# Antibody mutations against an Actinomyces 4'-phosphopantetheinyl transferase family protein

Target sequence (residues carry no prefix): MSALGIDAEPDRALSADVARALVMPADRLPDDAHALVALLCAKEAAAKAFVSMGAPTRDFRLSTVRFFDKDGFMVLGRDGHPAMNGKWRRSDGLVLAVVAVTCCDRPRF

Starting Fv (H: heavy, L: light, each numbered sequentially): VH: EVQLVESGGGLVQPGGSLRLSCAASGYTYIYQTMNWVRQAPGKGLEWMGWIFILTGETIYADSVKGRFTFSLDTSKSTAYLQMNSLRAEDTAVYYCARESSYNRFQYWGQGTLVTVSS VL: DIQMTQSPSSLSASVGDRVTITCKASQNVDKILAWYQQKPGKAPKALIYSASRLQSGVPYRFSGSGSGTDFTLTISSLQPEDFATYYCQQGLSDPYTFGQGTKVEIK

All structures and binding changes here are computed, not measured.

## H:Thr33Tyr, H:Phe52Leu, L:Ile32Trp

What follows from adding two aromatics and removing another?

Prediction: The calculation strongly disfavors this variant and places it nowhere reliably. Originally, H:Thr33 grazes Pro25 and Arg28, H:Phe52 lies against Met24 and Pro25, and L:Ile32 meets Phe68. Crowding by the new rings or loss of the old one could be responsible.

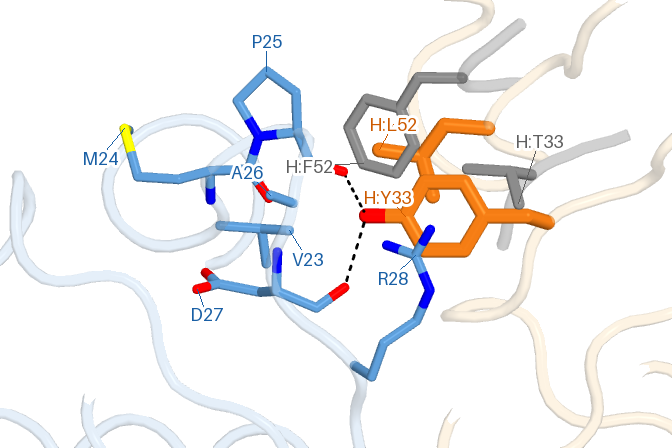
H:Thr33Tyr and H:Phe52Leu near Met24, Pro25 and Arg28, with old side chains gray, new ones orange and target residues blue. Throughout, dashed lines are the polar contacts of just the one model drawn; some don't hold up in repeat predictions, and the text doesn't count them.

## H:Thr33Val, H:Tyr102Thr, L:Arg53Lys

How does a smaller CDR-H3 residue fare alongside two conservative swaps?

Prediction: The calculation shows no real preference. H:Val33 settles against Pro25, and L:Lys53 reaches Phe68 and forms a salt bridge with Asp69, though near the like-charged Arg106. H:Thr102 keeps the tyrosine's Phe68 contact but loses Asp31 and Asp69. The pose shifts, and gains and losses may cancel.

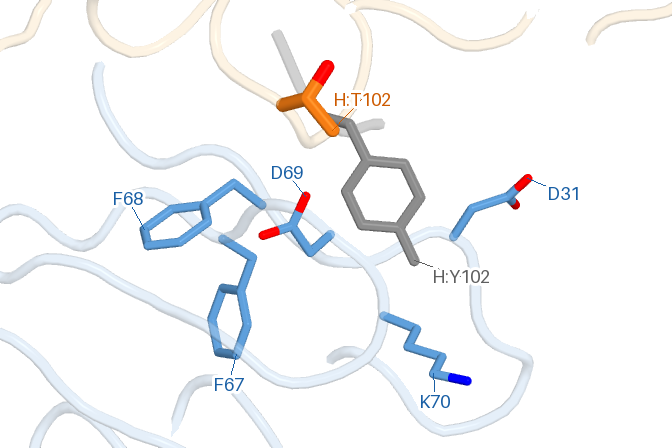
H:Tyr102Thr beside Asp31, Phe68 and Asp69.

## H:Tyr31Arg, H:Ser101Gln

What do longer polar side chains do in CDR-H1 and CDR-H3?

Prediction: They are heavily disfavored, leaving no dependable model of the complex. H:Tyr31 normally rests on Ala19, Val23, Leu29 and Leu36, a hydrophobic patch probably ill suited to a charge. Glutamine may also disturb the fit of H:Ser101 against Pro30 and Asp31.

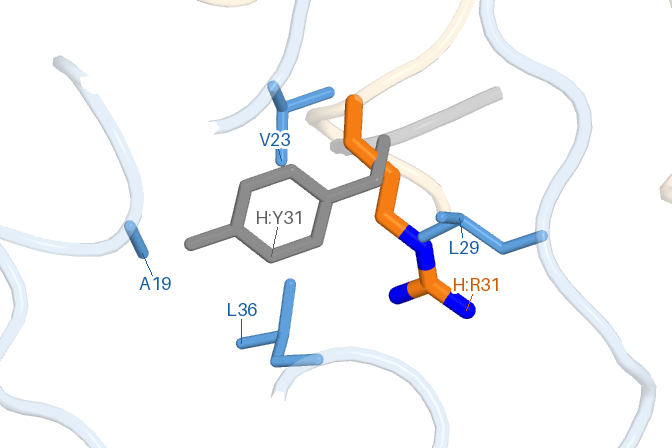
H:Tyr31Arg with Ala19, Val23, Leu29 and Leu36.

## H:Phe52Tyr, H:Glu57Gly, H:Tyr102Phe

How does the calculation treat two aromatic exchanges and a glycine?

Prediction: It strongly disfavors them, and the pose becomes uncertain. H:Phe52 and H:Glu57 both touch Pro25 in the running best, so that surface changes twice while H:Tyr102 loses its hydroxyl. These contacts do not single out a cause.

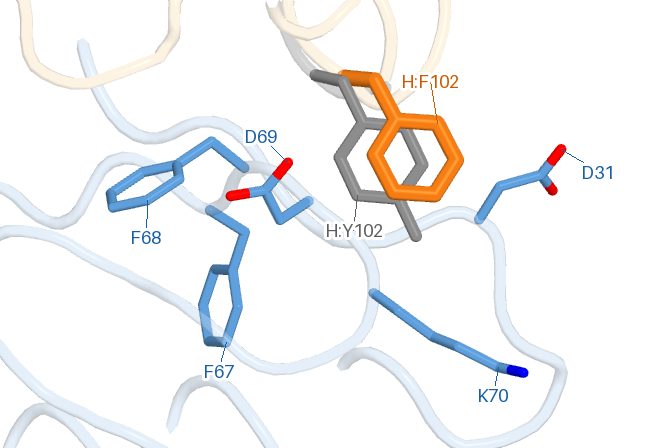
H:Tyr102Phe near Asp31, Phe68 and Asp69.

## H:Tyr31Glu, H:Leu54Arg, H:Tyr102Phe

What if the same phenylalanine accompanies two new charges?

Prediction: This set is also sharply disfavored, with no credible pose. Glutamate would face the hydrophobic patch under H:Tyr31, and arginine replaces a leucine lying against Arg20, where it could be repelled.

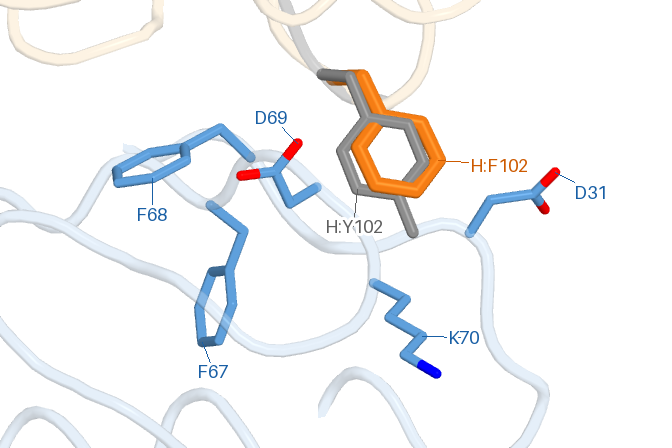
H:Tyr102Phe with Phe67, Phe68 and Asp69.

## H:Tyr31Phe, L:Lys31Arg

What happens when one mutation keeps a ring and the other keeps a charge?

Prediction: The pair is neither favored nor disfavored, so the starting design remains the running best. H:Phe31 covers the same hydrophobic residues as tyrosine, suggesting that the hydroxyl is dispensable. L:Arg31 touches Phe68 just as lysine does.

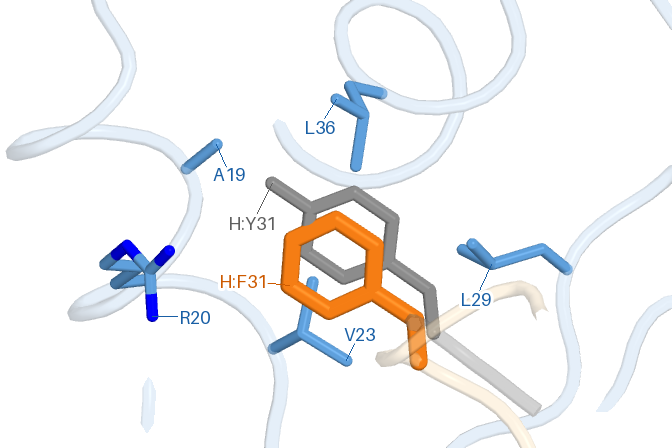
H:Tyr31Phe against Ala19, Val23, Leu29 and Leu36.

## H:Tyr31Phe, H:Ser101Trp, L:Leu92Phe

How does that phenylalanine fare with new rings in both CDR3 loops?

Prediction: The calculation disfavors the combination by a wide margin and cannot settle on a pose. Since H:Phe31 is tolerated above, the other rings are likelier causes. Tryptophan may crowd Pro30 and Asp31, while L:Leu92 normally nestles against Met74 and Leu76, its backbone hydrogen-bonded to Arg66.

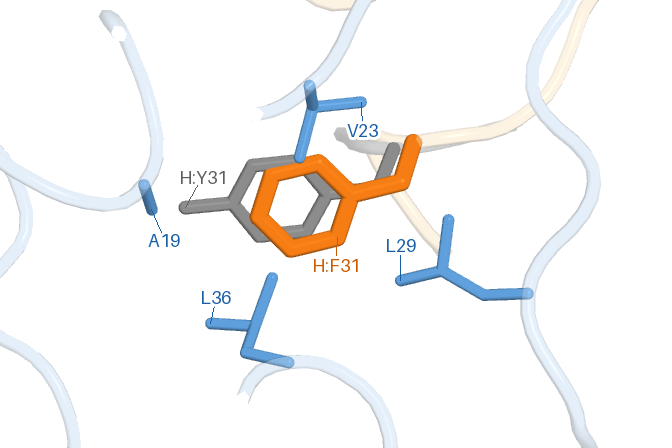
H:Tyr31Phe near Val23, Leu29 and Leu36.

## H:Tyr31Asn, L:Asp30Glu, L:Ser50Ala

What comes of an amide in CDR-H1 and two modest light-chain changes?

Prediction: The variant is strongly disfavored, its placement unreliable. Asparagine probably covers the hydrophobic patch poorly. The other mutations lengthen an acid beside Met74 and remove the serine's hydrogen bond to the Phe68 backbone, with unknown individual effects.

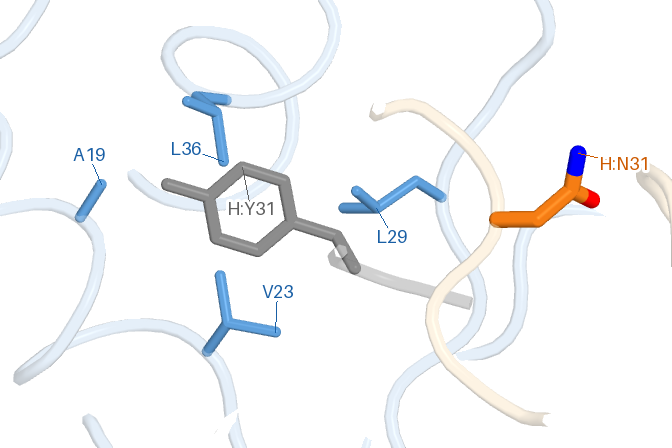
H:Tyr31Asn near Ala19, Val23, Leu29 and Leu36, with the variant laid onto the earlier design's pose.

## H:Phe52Asn, L:Gly91Lys, L:Asp94Asn

What is the effect of a polar CDR-H2 residue and a more positive CDR-L3?

Prediction: These mutations are heavily disfavored and yield no trustworthy complex. The ring over Met24 and Pro25 is gone. L:Gly91 bonds to Arg66 through its backbone and L:Asp94 brushes the same arginine, so making this loop more positive may cause repulsion.

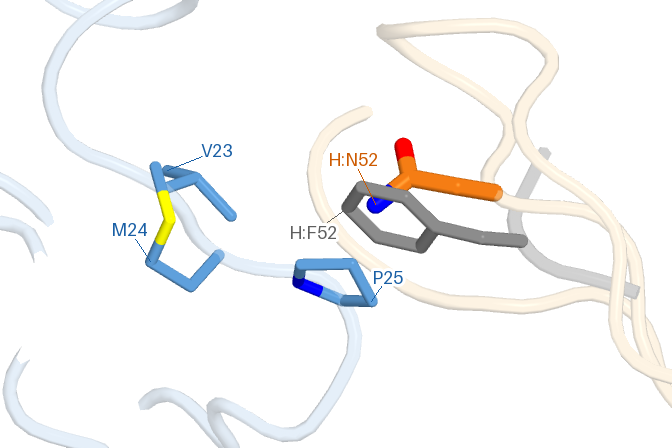
H:Phe52Asn beside Val23, Met24 and Pro25.

## H:Tyr31Asp, L:Ser93Leu

How is an acid in CDR-H1 received when paired with leucine in CDR-L3?

Prediction: Again the calculation strongly disfavors the variant and finds no convincing pose. L:Ser93 only skims Arg66, so the likelier problem is a short, charged side chain on the hydrophobic patch of H:Tyr31.

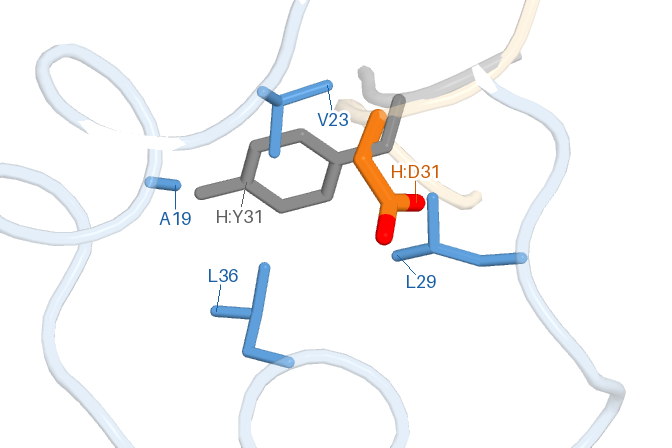
H:Tyr31Asp with Ala19, Val23, Leu29 and Leu36.

## H:Tyr31Phe, L:Asp30Glu, L:Leu92Trp

What does tryptophan in CDR-L3 do alongside two conservative mutations?

Prediction: The set is sharply disfavored, and its pose is unresolved. Both variants with a ring replacing L:Leu92 fare badly, suggesting limited room by Met74 and Leu76. However, L:Asp30Glu, next to Met74, also appears only in disfavored variants.

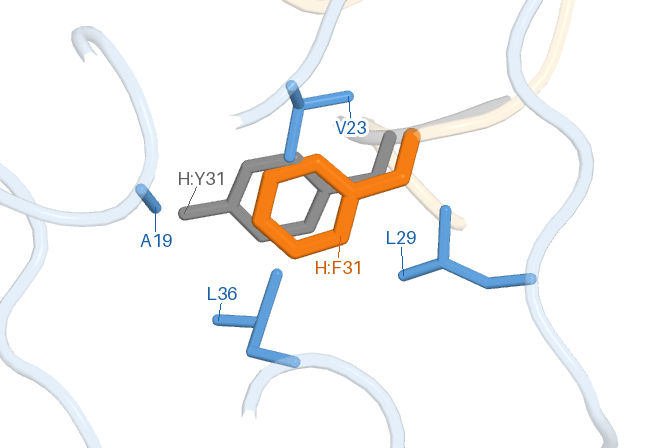
H:Tyr31Phe near Ala19, Val23 and Leu36.

## H:Glu57Trp, H:Asn103Glu

What if CDR-H2 trades an acid for a ring while CDR-H3 gains an acid?

Prediction: The calculation strongly disfavors this, offering no reliable pose. H:Asn103 touches Arg28, so an acid seems chemically reasonable, but glutamate may be too long. Tryptophan could instead be too bulky where H:Glu57 meets Pro25.

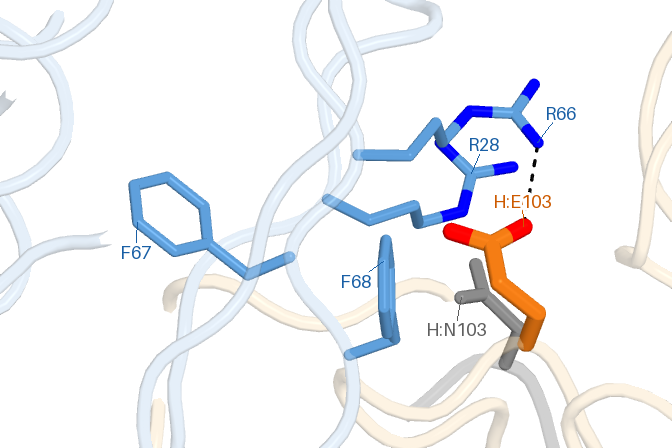
H:Asn103Glu near Arg28 and Arg66.

## H:Thr33Gln, L:Lys31Phe, L:Ser50Val

How do an amide and two hydrophobic light-chain residues fare?

Prediction: They are favored, and this variant becomes the running best. H:Gln33 hydrogen-bonds to the Pro25 backbone and Arg28, which threonine only grazes. L:Phe31 adds Met74 to the lysine's Phe68 contact. L:Val50 gives up the serine's hydrogen bond and Asp69 contact but lies against Phe68, while L:Arg53 gains a salt bridge with Asp69.

Some heavy-chain contacts with Pro25 and Asp31 disappear. The new bonds and hydrophobic cover plausibly outweigh them, though no mutation can be credited alone.

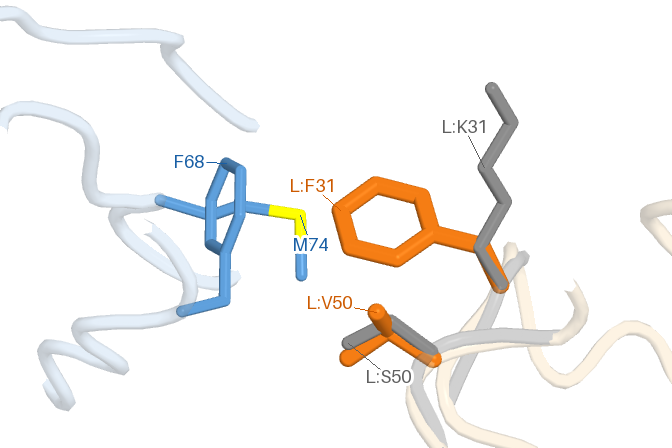
L:Lys31Phe and L:Ser50Val beside Phe68 and Met74, with the old binder laid onto the new pose.

## H:Tyr31Asn, H:Glu57Asp, H:Asn103Gln

On this new background, what do three polar replacements do?

Prediction: The calculation heavily disfavors them, and the pose loses definition. Asparagine again takes the ring off the hydrophobic patch, and glutamine may misplace the hydrogen bond that H:Asn103 now makes to Arg66. H:Glu57 has little contact with Pro25 left to lose.

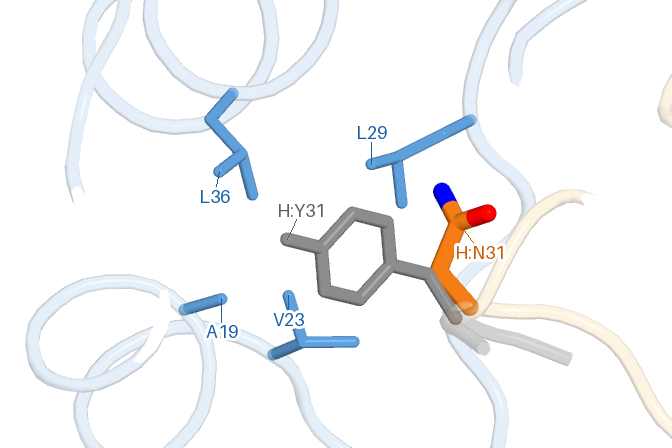
H:Tyr31Asn near Val23, Leu29 and Leu36.

## H:Glu99Phe, H:Asn103Asp, L:Asp30Tyr

What results from moving an acid along CDR-H3 and adding two rings?

Prediction: This variant is favored by the calculation and becomes the running best. H:Phe99 lies against Arg28, giving up the glutamate's salt bridge. H:Asp103, however, forms salt bridges with both Arg28 and Arg66, where asparagine offers a hydrogen bond to Arg66. L:Tyr30 contacts Met74 and Ala83, whereas aspartate scarcely reaches Met74. Better charge placement and broader packing may both contribute.

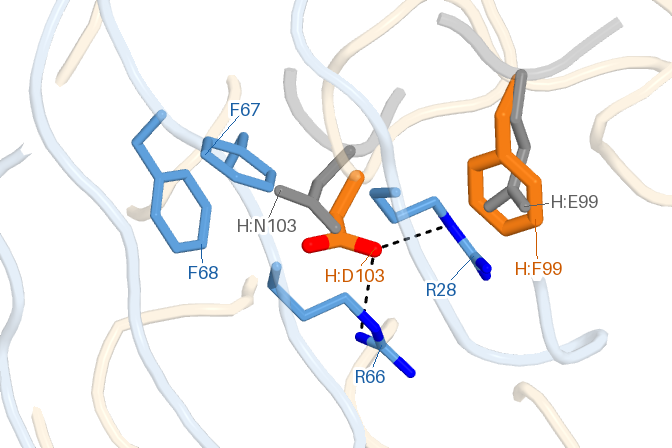
H:Asn103Asp and H:Glu99Phe beside Arg28 and Arg66.

## L:Phe31Pro, L:Gly91Leu

What do proline in CDR-L1 and leucine in CDR-L3 do together?

Prediction: The calculation favors the pair, which is carried forward. L:Pro31 keeps Met74 but loses the phenylalanine's contacts with Phe68 and Pro107. L:Leu91 preserves the backbone bond to Arg66, so glycine is not required there. Elsewhere, H:Asp103 packs against Arg28 and L:Arg53 against Phe68. The contacts do not clearly explain the gain, though both mutations could stiffen their loops.

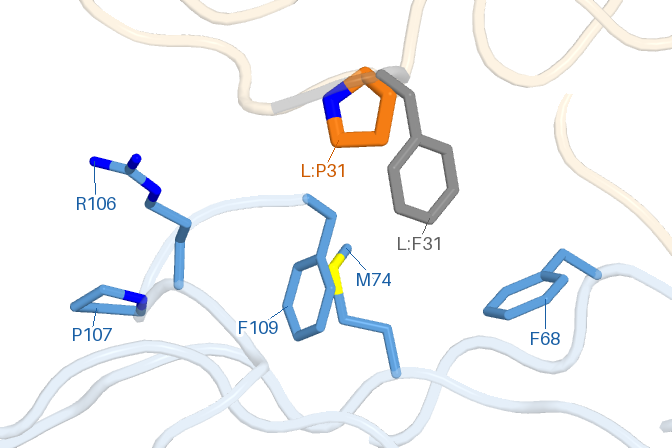
L:Phe31Pro near Phe68, Met74 and Pro107.

## H:Ser101Asn, L:Leu92Ile

How do a small amide and a leucine isomer compare with the running best?

Prediction: The calculation is essentially indifferent, and neither mutation is kept. H:Asn101 still touches Asp31 but loses the serine's Pro30 contact and hydrogen bond to the Asp31 backbone. L:Ile92 reproduces leucine's Leu76 contact and backbone bond to Arg66.

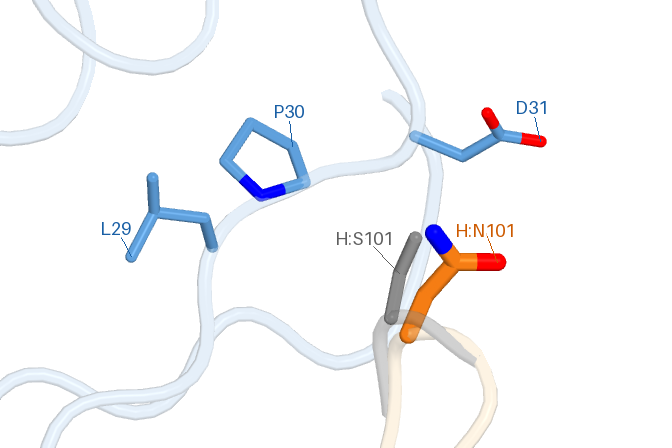
H:Ser101Asn beside Pro30 and Asp31.

## The overall best design

The best design combines H:Thr33Gln, H:Glu99Phe, H:Asn103Asp, L:Asp30Tyr, L:Lys31Pro, L:Ser50Val and L:Gly91Leu. The calculation strongly favors it over the start, with moderate confidence in its interface.

Final sequence: VH: EVQLVESGGGLVQPGGSLRLSCAASGYTYIYQQMNWVRQAPGKGLEWMGWIFILTGETIYADSVKGRFTFSLDTSKSTAYLQMNSLRAEDTAVYYCARFSSYDRFQYWGQGTLVTVSS VL: DIQMTQSPSSLSASVGDRVTITCKASQNVYPILAWYQQKPGKAPKALIYVASRLQSGVPYRFSGSGSGTDFTLTISSLQPEDFATYYCQQLLSDPYTFGQGTKVEIK

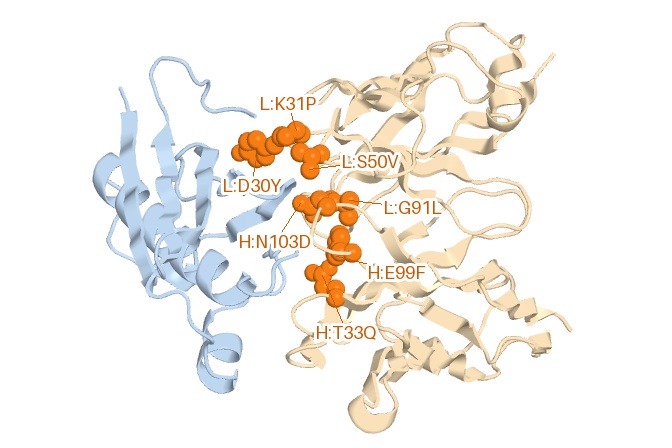
The final complex, with the target pale blue, the binder pale orange and side chains that differ from the start as orange spheres.

## What the predictions favor for this target

The predictions favor aromatic cover on the target's hydrophobic surfaces: H:Tyr31 or phenylalanine over Ala19, Val23, Leu29 and Leu36, and H:Trp50 and H:Phe52 around Pro25. Nearby, H:Gln33 supplies a hydrogen bond to the Pro25 backbone.

Arg28 and Arg66 appear to suit a short acid, H:Asp103, that reaches both. H:Phe99 and L:Tyr96 also engage Arg28, while the backbones of L:Leu91 and L:Leu92 bond to Arg66. Around Phe68, Met74 and Leu76, the favored residues are largely hydrophobic: L:Tyr30, L:Pro31, L:Val50 and leucine or isoleucine at L:92. L:Arg53 complements Asp69, and a small polar residue fits at H:101.

Mutations to avoid include charged or small polar residues at H:31, replacements for H:Phe52, bulky residues at H:101, longer side chains at H:103 and rings at L:92. Each appears only alongside other mutations, so these cautions are inferences from the predictions.